# Reshaping a nanobody against a KTSC domain-containing protein

Our target was a KTSC domain-containing protein from Rhizobiaceae.

Target sequence: MHRIAVSSRLIAEIAYDPDRQHLDVTFQDGVVRELAQVPTKTVSGLLTATSPGSYYMTYIRKVFPRRDGTAASQSARTA

Starting nanobody, numbered sequentially along the chain: QVQLVESGGGLAQAGGSLRLSCAASGRTISDYNVAWFRQPPGKEREFVAAGIPDFGFTYYADSVKGRFTISRDNAKNTVYLQMNSLKPEDTAVYYCAAALRANLLNEAAYDYWGQGTQVTVSS

In silico complex, binder last:
């Protein structure tokens, strides 16, 4: 799995495995989303978008199945 | 911090080829997202190509797609831009740029820049 720090106010880092099409998104608040069936083209779109955070919210969030059904709630620890 | 030096620019005829090199020093280039930008005469600097070697991803501006190829040689700490089928509109100062954090098309996201190399394509 390859890790890339991202220039974004929402997203801190992604990790992607192109062979398994697994995308993990780490947000600035420490929450991690673990996604499956994410095509390489979509990761390319995220990394080339003017706003990676807006791209994620529009084209990734709720589009691809999650591998970990509990990871979404960890943002509450920062509140 | 990384220092970048471009080379390989010069005069070419339309239809010809040039290979630009971006040699890095001070740090290992494999830690960085690297892109090529160009500034045509009298125009704003524009994105040309970027590569993410760990993913095998490459991205090209539509105007150069199919004609230009970005690559890197980590053993030589160097990134290349192979430019084929050159056109007069490819005339520009070409810059390589590096960043630790990815936002590949946005020049403001790149922290380190070379001094540029001139490419001139005559008809």

Every structure and binding outcome here was computed, and nothing was measured.

## CDR2 and the target's helix

Let's begin with Y59M. In the nanobody's CDR2 loop, Tyr59 hydrogen-bonded to Ser44 on a target helix and rested against both Ser44 and Thr48. As long as Y59M was included, the binder was predicted to underperform the starting design. No reliable bound structure emerged, so I can only infer why: methionine has neither a flat ring to lay on the helix nor a hydroxyl to offer the serine.

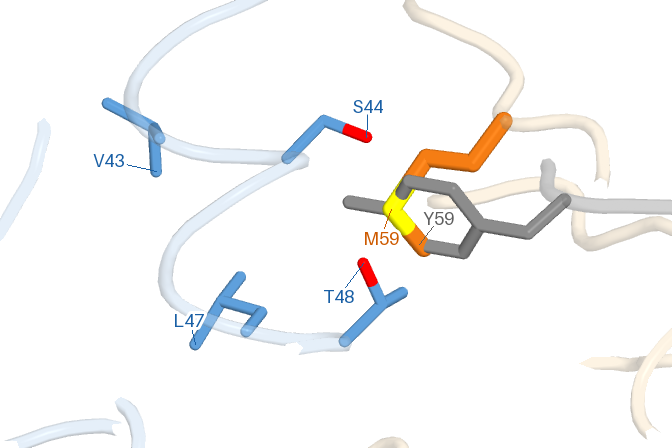
Here is Y59M near Ser44 and Thr48, with the old side chain gray, the new one orange and target residues blue. These views use one predicted model apiece and draw its polar contacts as dashes; the text follows the consensus of the predictions, so the two can differ.

Next came D54H/N103P. The binder's Asp54 touched target His2, while Asn103, in CDR3, hydrogen-bonded to the backbone of target Thr50. Carrying D54H/N103P, the modelled complex appeared about as stable as the start, which we kept. His54 still met His2, and Pro103 traded the hydrogen bond for contact with target Pro52. The binder's Phe55 and Ala102 reached target Leu47, while Arg101 left target Ser7. Perhaps the gains and losses cancelled.

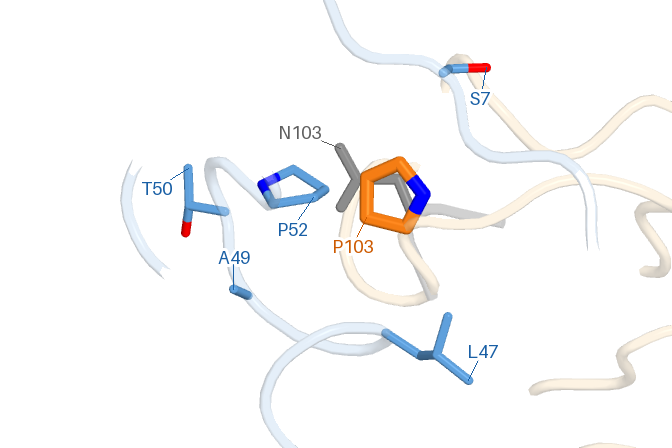
N103P is shown with target Thr50 and Pro52.

What about F57L/A102E? The binder's Phe57 lay against target Tyr16, Thr40 and Val43, and Ala102 hydrogen-bonded, backbone to backbone, with target Ala5 and Ser7. In predicted binding against the start, the advantage went to the start. The mutant could not be placed reliably. Losing an aromatic ring or pushing a charge toward the target's backbone could each have been responsible.

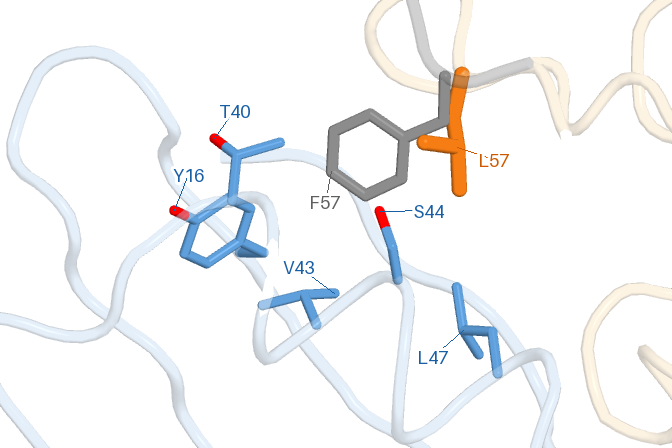
F57L is overlaid on the earlier design's pose, beside target Tyr16, Thr40 and Val43.

D54Y/F55V/L104S also spanned both loops. The binder's Asp54 met target His2, and Phe55 covered His2, Ile4 and Tyr16. Its Leu104 touched target Leu47 and Thr48, with a backbone hydrogen bond to Leu47. Following these swaps, predicted binding was reduced, and there was no trustworthy pose to inspect. Valine and serine both removed hydrophobic surface, a plausible cost, though the bulky Tyr54 may also have mattered.

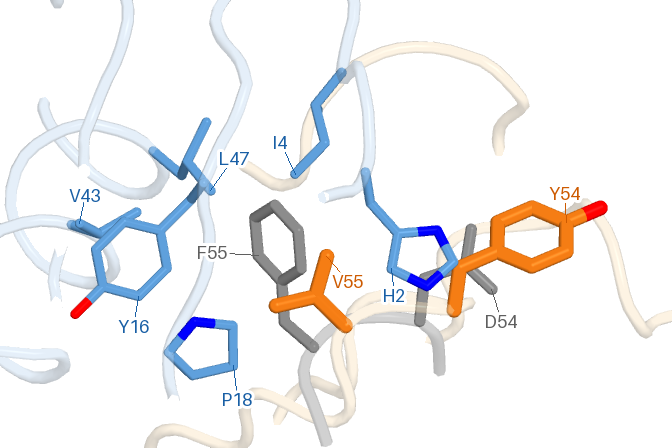
F55V and D54Y appear with target His2, Ile4 and Tyr16.

## Around target Ala5, Ser7 and Thr48

A102G removed just a methyl group from the binder residue whose backbone paired with target Ala5 and Ser7. With that swap included, the binder was expected to fall short of the start. Its position on the target became uncertain. Glycine can make the same backbone bonds, so I suspect that it loosened the loop or left a small space unfilled.

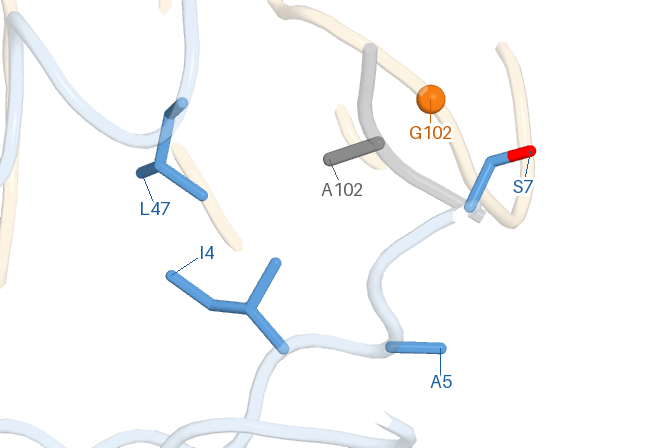
A102G is shown beside target Ala5, Ser7 and Leu47.

Then came F55V/N103H/L105F. The binder's Phe55 sat against target His2, Ile4 and Tyr16, Asn103 bonded to target Thr50, and Leu105 leaned on target Thr48. Carrying these swaps, the computed complex looked less stable than the start, and no dependable arrangement was found. Both mutants containing F55V had now fared worse, hinting that the ring mattered, but each carried other swaps too.

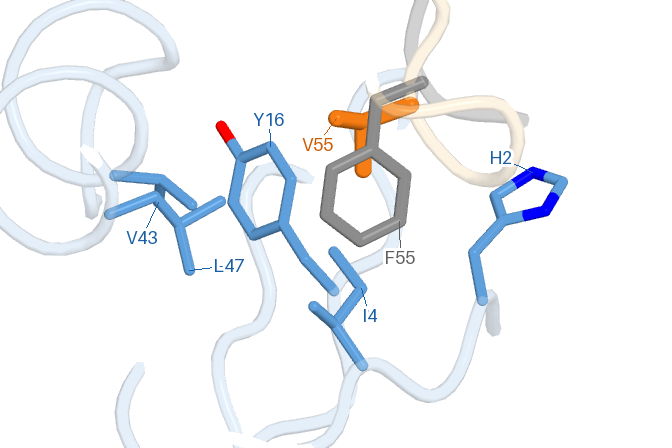
F55V is shown among target His2, Ile4 and Tyr16.

Y59S returned to the binder tyrosine that bonded to target Ser44 and touched Thr48. Comparing Y59S with the start, predicted binding favored the start. The model left the new contacts unresolved. Serine kept a hydroxyl, but on a much shorter side chain. Together with the methionine result, this suggested that the site suited tyrosine's combination of ring, reach and hydroxyl.

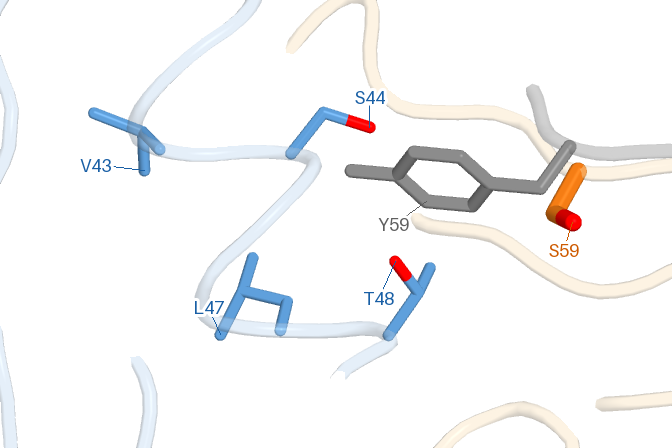
Y59S appears next to target Ser44 and Thr48.

N103Q/L105R/A109E lay wholly in CDR3. Asn103 bonded to the backbone of target Thr50, Leu105 touched target Thr48, and Ala109 had no consistent partner. After these swaps, computed binding fell below that of the start, with no convincing pose. The longer glutamine may have misplaced its amide, or the new charges may have suited this largely uncharged patch poorly.

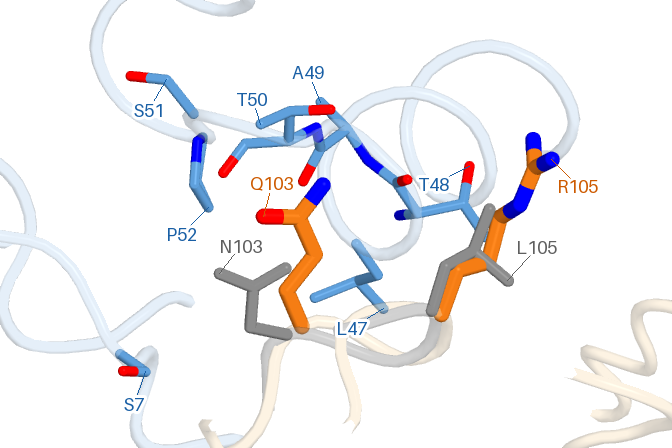
N103Q and L105R are overlaid on the earlier design's pose, near target Thr48 and Thr50.

Now consider R101L/A109V, still on the starting design. The binder's Arg101 lay along Ala5, Val6 and Ser7 of the target, while Ala109 made no lasting contact. Following R101L/A109V, predicted binding was greatly enhanced, and this became the best design so far. Leu101 kept arginine's partners and Val109 reached Ser7, although Phe57 left target Tyr16 and Tyr59 stopped packing against target Ser44. Leucine probably covered this stretch without the cost of burying a charge, while valine extended the contact, but I can't divide the credit.

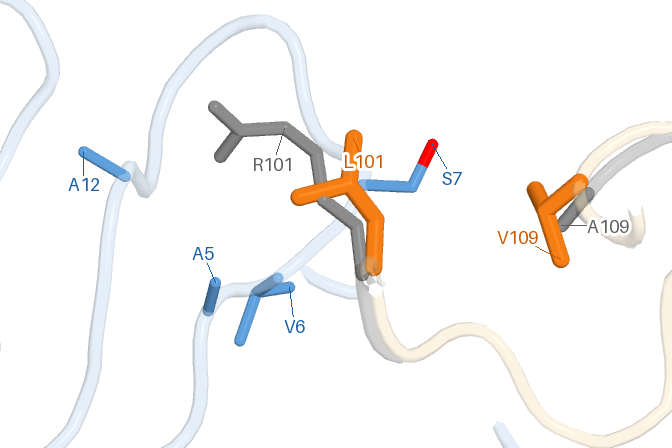
R101L and A109V are shown along target Ala5, Val6 and Ser7.

## The surface around target Ile4 and Tyr16

On that new background came I52L. The binder's Ile52 bridged target Ile4 and Leu47. With I52L as the only addition, the binder was predicted to trail the best design so far by a wide margin. Leu52 kept Ile4 but lost Leu47. Meanwhile, the binder's Asn33 and Ala102 met target Ile4, and Phe55 met target Ile14. Moving the side chain's branch point may have shifted the packing unfavorably in this setting.

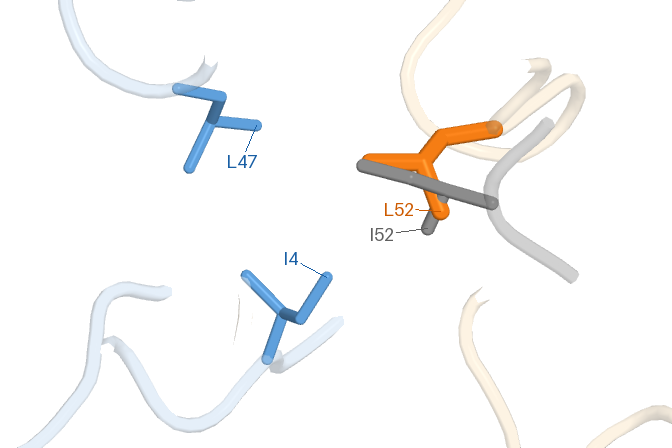
I52L is shown with target Ile4 and Leu47.

The same swap returned in V34M/I52L/D54V. Val34, in CDR1, had no steady target contact, Ile52 spanned target Ile4 and Leu47, and Asp54 touched target His2 and made a backbone hydrogen bond to it. Carrying all three, the modelled complex appeared more stable than the best design so far, and all were carried forward. Met34 found no regular partner and Leu52 again touched only Ile4, but Val54 covered both His2 and Ile4. Replacing a charge with a hydrophobic group there may have offset the leucine, though Met34 could have helped from within the fold.

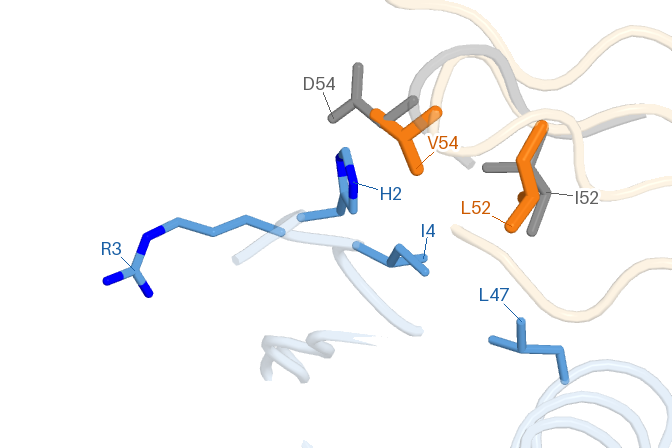
D54V and I52L appear with target His2, Ile4 and Leu47.

Next was L52M/F57S/L101W. By now the binder's Leu52 touched target Ile4, Phe57 touched target Ser44, and Leu101 touched target Ala5 and Ser7. Set against the best design so far, this mutant was at a large disadvantage in predicted binding. It had no well-defined placement. Serine stripped away a ring, tryptophan may have been too large at 101, and methionine added flexibility, so there were several suspects.

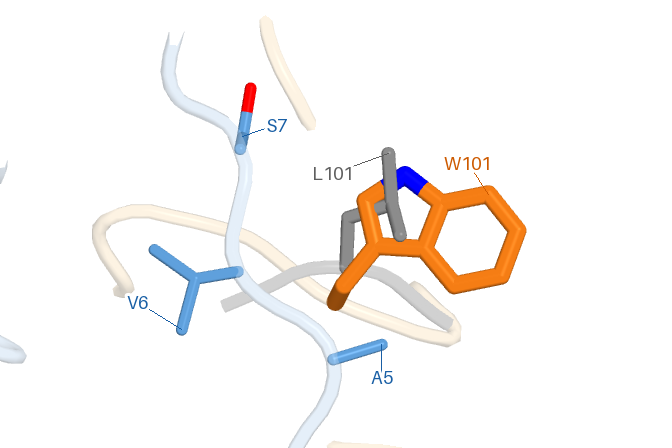
L101W is overlaid on the earlier design's pose, by target Ala5, Val6 and Ser7.

F57W changed only the binder phenylalanine resting on target Ser44. Following F57W, computed binding was enhanced, and the swap stayed. Trp57 reached target Tyr16, Thr40, Val43 and Leu47, and Tyr59 regained its hydrogen bond and packing with Ser44. Leu52 moved from target Ile4 to Leu47, while Leu104 let go of target Thr48. The larger ring probably filled the space between the target's strand and helix more completely.

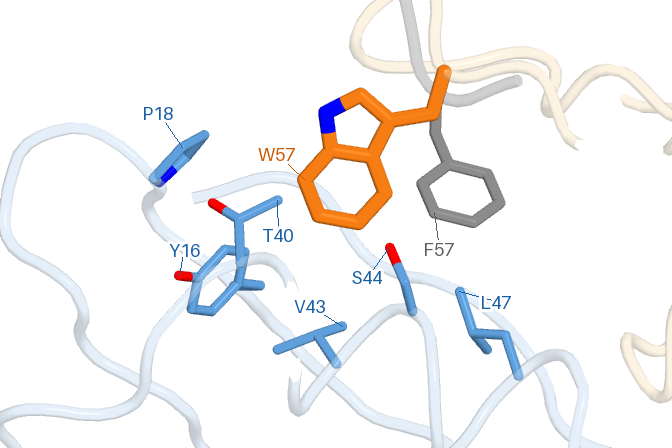
F57W is shown among target Tyr16, Thr40, Val43 and Leu47.

## CDR3 and target Leu47

With Trp57 in place, we come to L100M/A102V. The binder's Leu100 only grazed target Ala5, and Ala102 held its backbone bonds to target Ala5 and Ser7. As long as this pair was included, the binder was expected to do far worse than the best design so far. Met100 remained peripheral. Val102 kept the bonds and touched target Ile4 and Leu47, but Leu52 lost Leu47 and Phe55 lost Ile4. Valine may have wedged CDR2 away, although it was not tested alone.

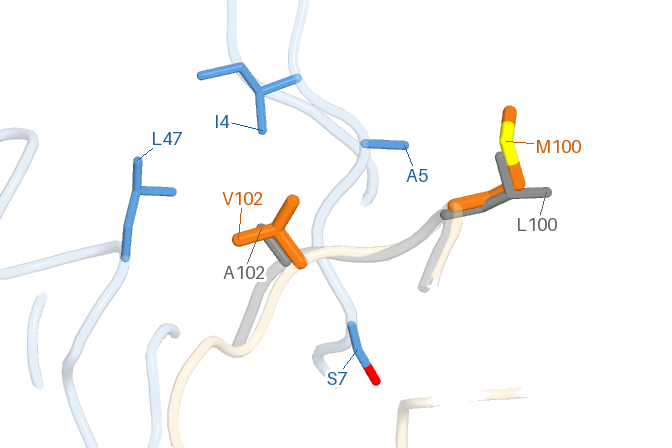
A102V and L100M appear with target Ile4, Ala5, Ser7 and Leu47.

A102M replaced just that alanine, the backbone partner of target Ala5 and Ser7. Carrying A102M, the predicted complex appeared far less stable than the best design so far, and its geometry was uncertain. Crowding seemed the likely cause, since paired backbones would leave little room for a long side chain.

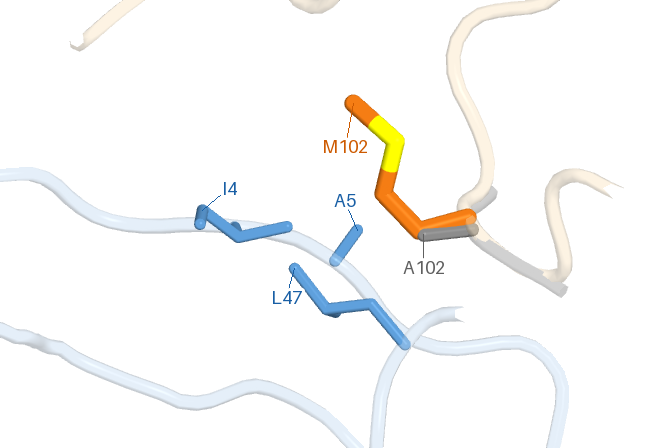
A102M is shown near target Ile4, Ala5 and Leu47.

L104V shortened the binder leucine that lay against target Leu47 and shared a backbone hydrogen bond with it. Between L104V and the best design so far, the predicted advantage went to the existing design. Val104 kept the bond but packed against target Thr48 instead, and Leu52 also lost Leu47. Valine probably lacked the reach to keep that hydrophobic residue covered.

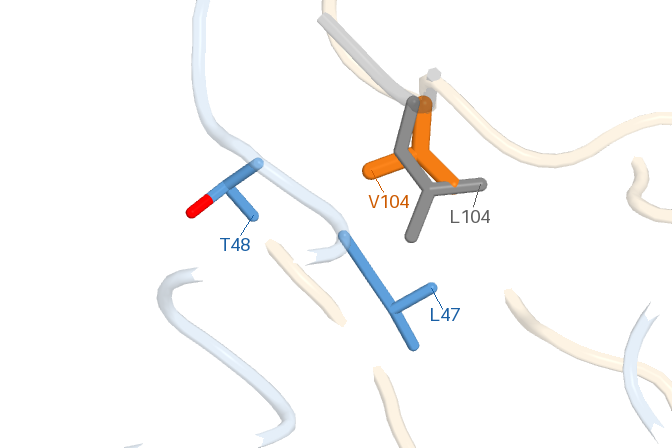
L104V is shown beside target Leu47 and Thr48.

## The whole interface

The best design overall carried V34M/I52L/D54V/F57W/R101L/A109V. It was predicted to bind far better than the start, with a confidently modelled interface.

Final sequence: QVQLVESGGGLAQAGGSLRLSCAASGRTISDYNMAWFRQPPGKEREFVAAGLPVFGWTYYADSVKGRFTISRDNAKNTVYLQMNSLKPEDTAVYYCAAALLANLLNEAVYDYWGQGTQVTVSS

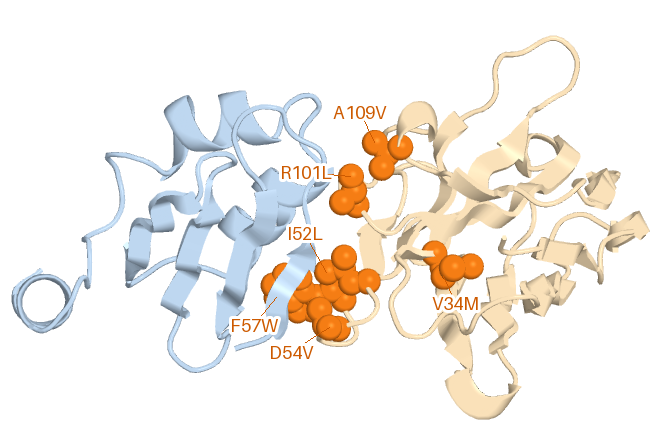
In the whole final complex, the target is pale blue and the binder pale orange, with orange spheres marking side chains that differ from the start.

So what did this target want? In CDR2, the predictions favored hydrophobic cover: Val54 and Phe55 over target His2 and Ile4, and a large aromatic at 57 between target Tyr16 and the helix. They preferred tyrosine at 59, bonded to target Ser44. Leu52 touched target Leu47 in the end, but was unfavorable alone and was accepted only alongside V34M/D54V.

In CDR3, they favored Leu101 and Val109, as a pair, along the target's Ala5 to Ser7 stretch. Alanine suited 102, where the backbones met, and leucine suited 104, against target Leu47. Asn103 and Leu105 completed the contact at target Thr50 and Thr48, though proline at 103 was tolerated alongside D54H.

The predictions argued against making Ala102 smaller or larger, shortening Leu104, or giving up the ring at 59. Less directly, since those swaps came in groups, they also argued against losing the rings at 55 and 57 or adding charges to CDR3.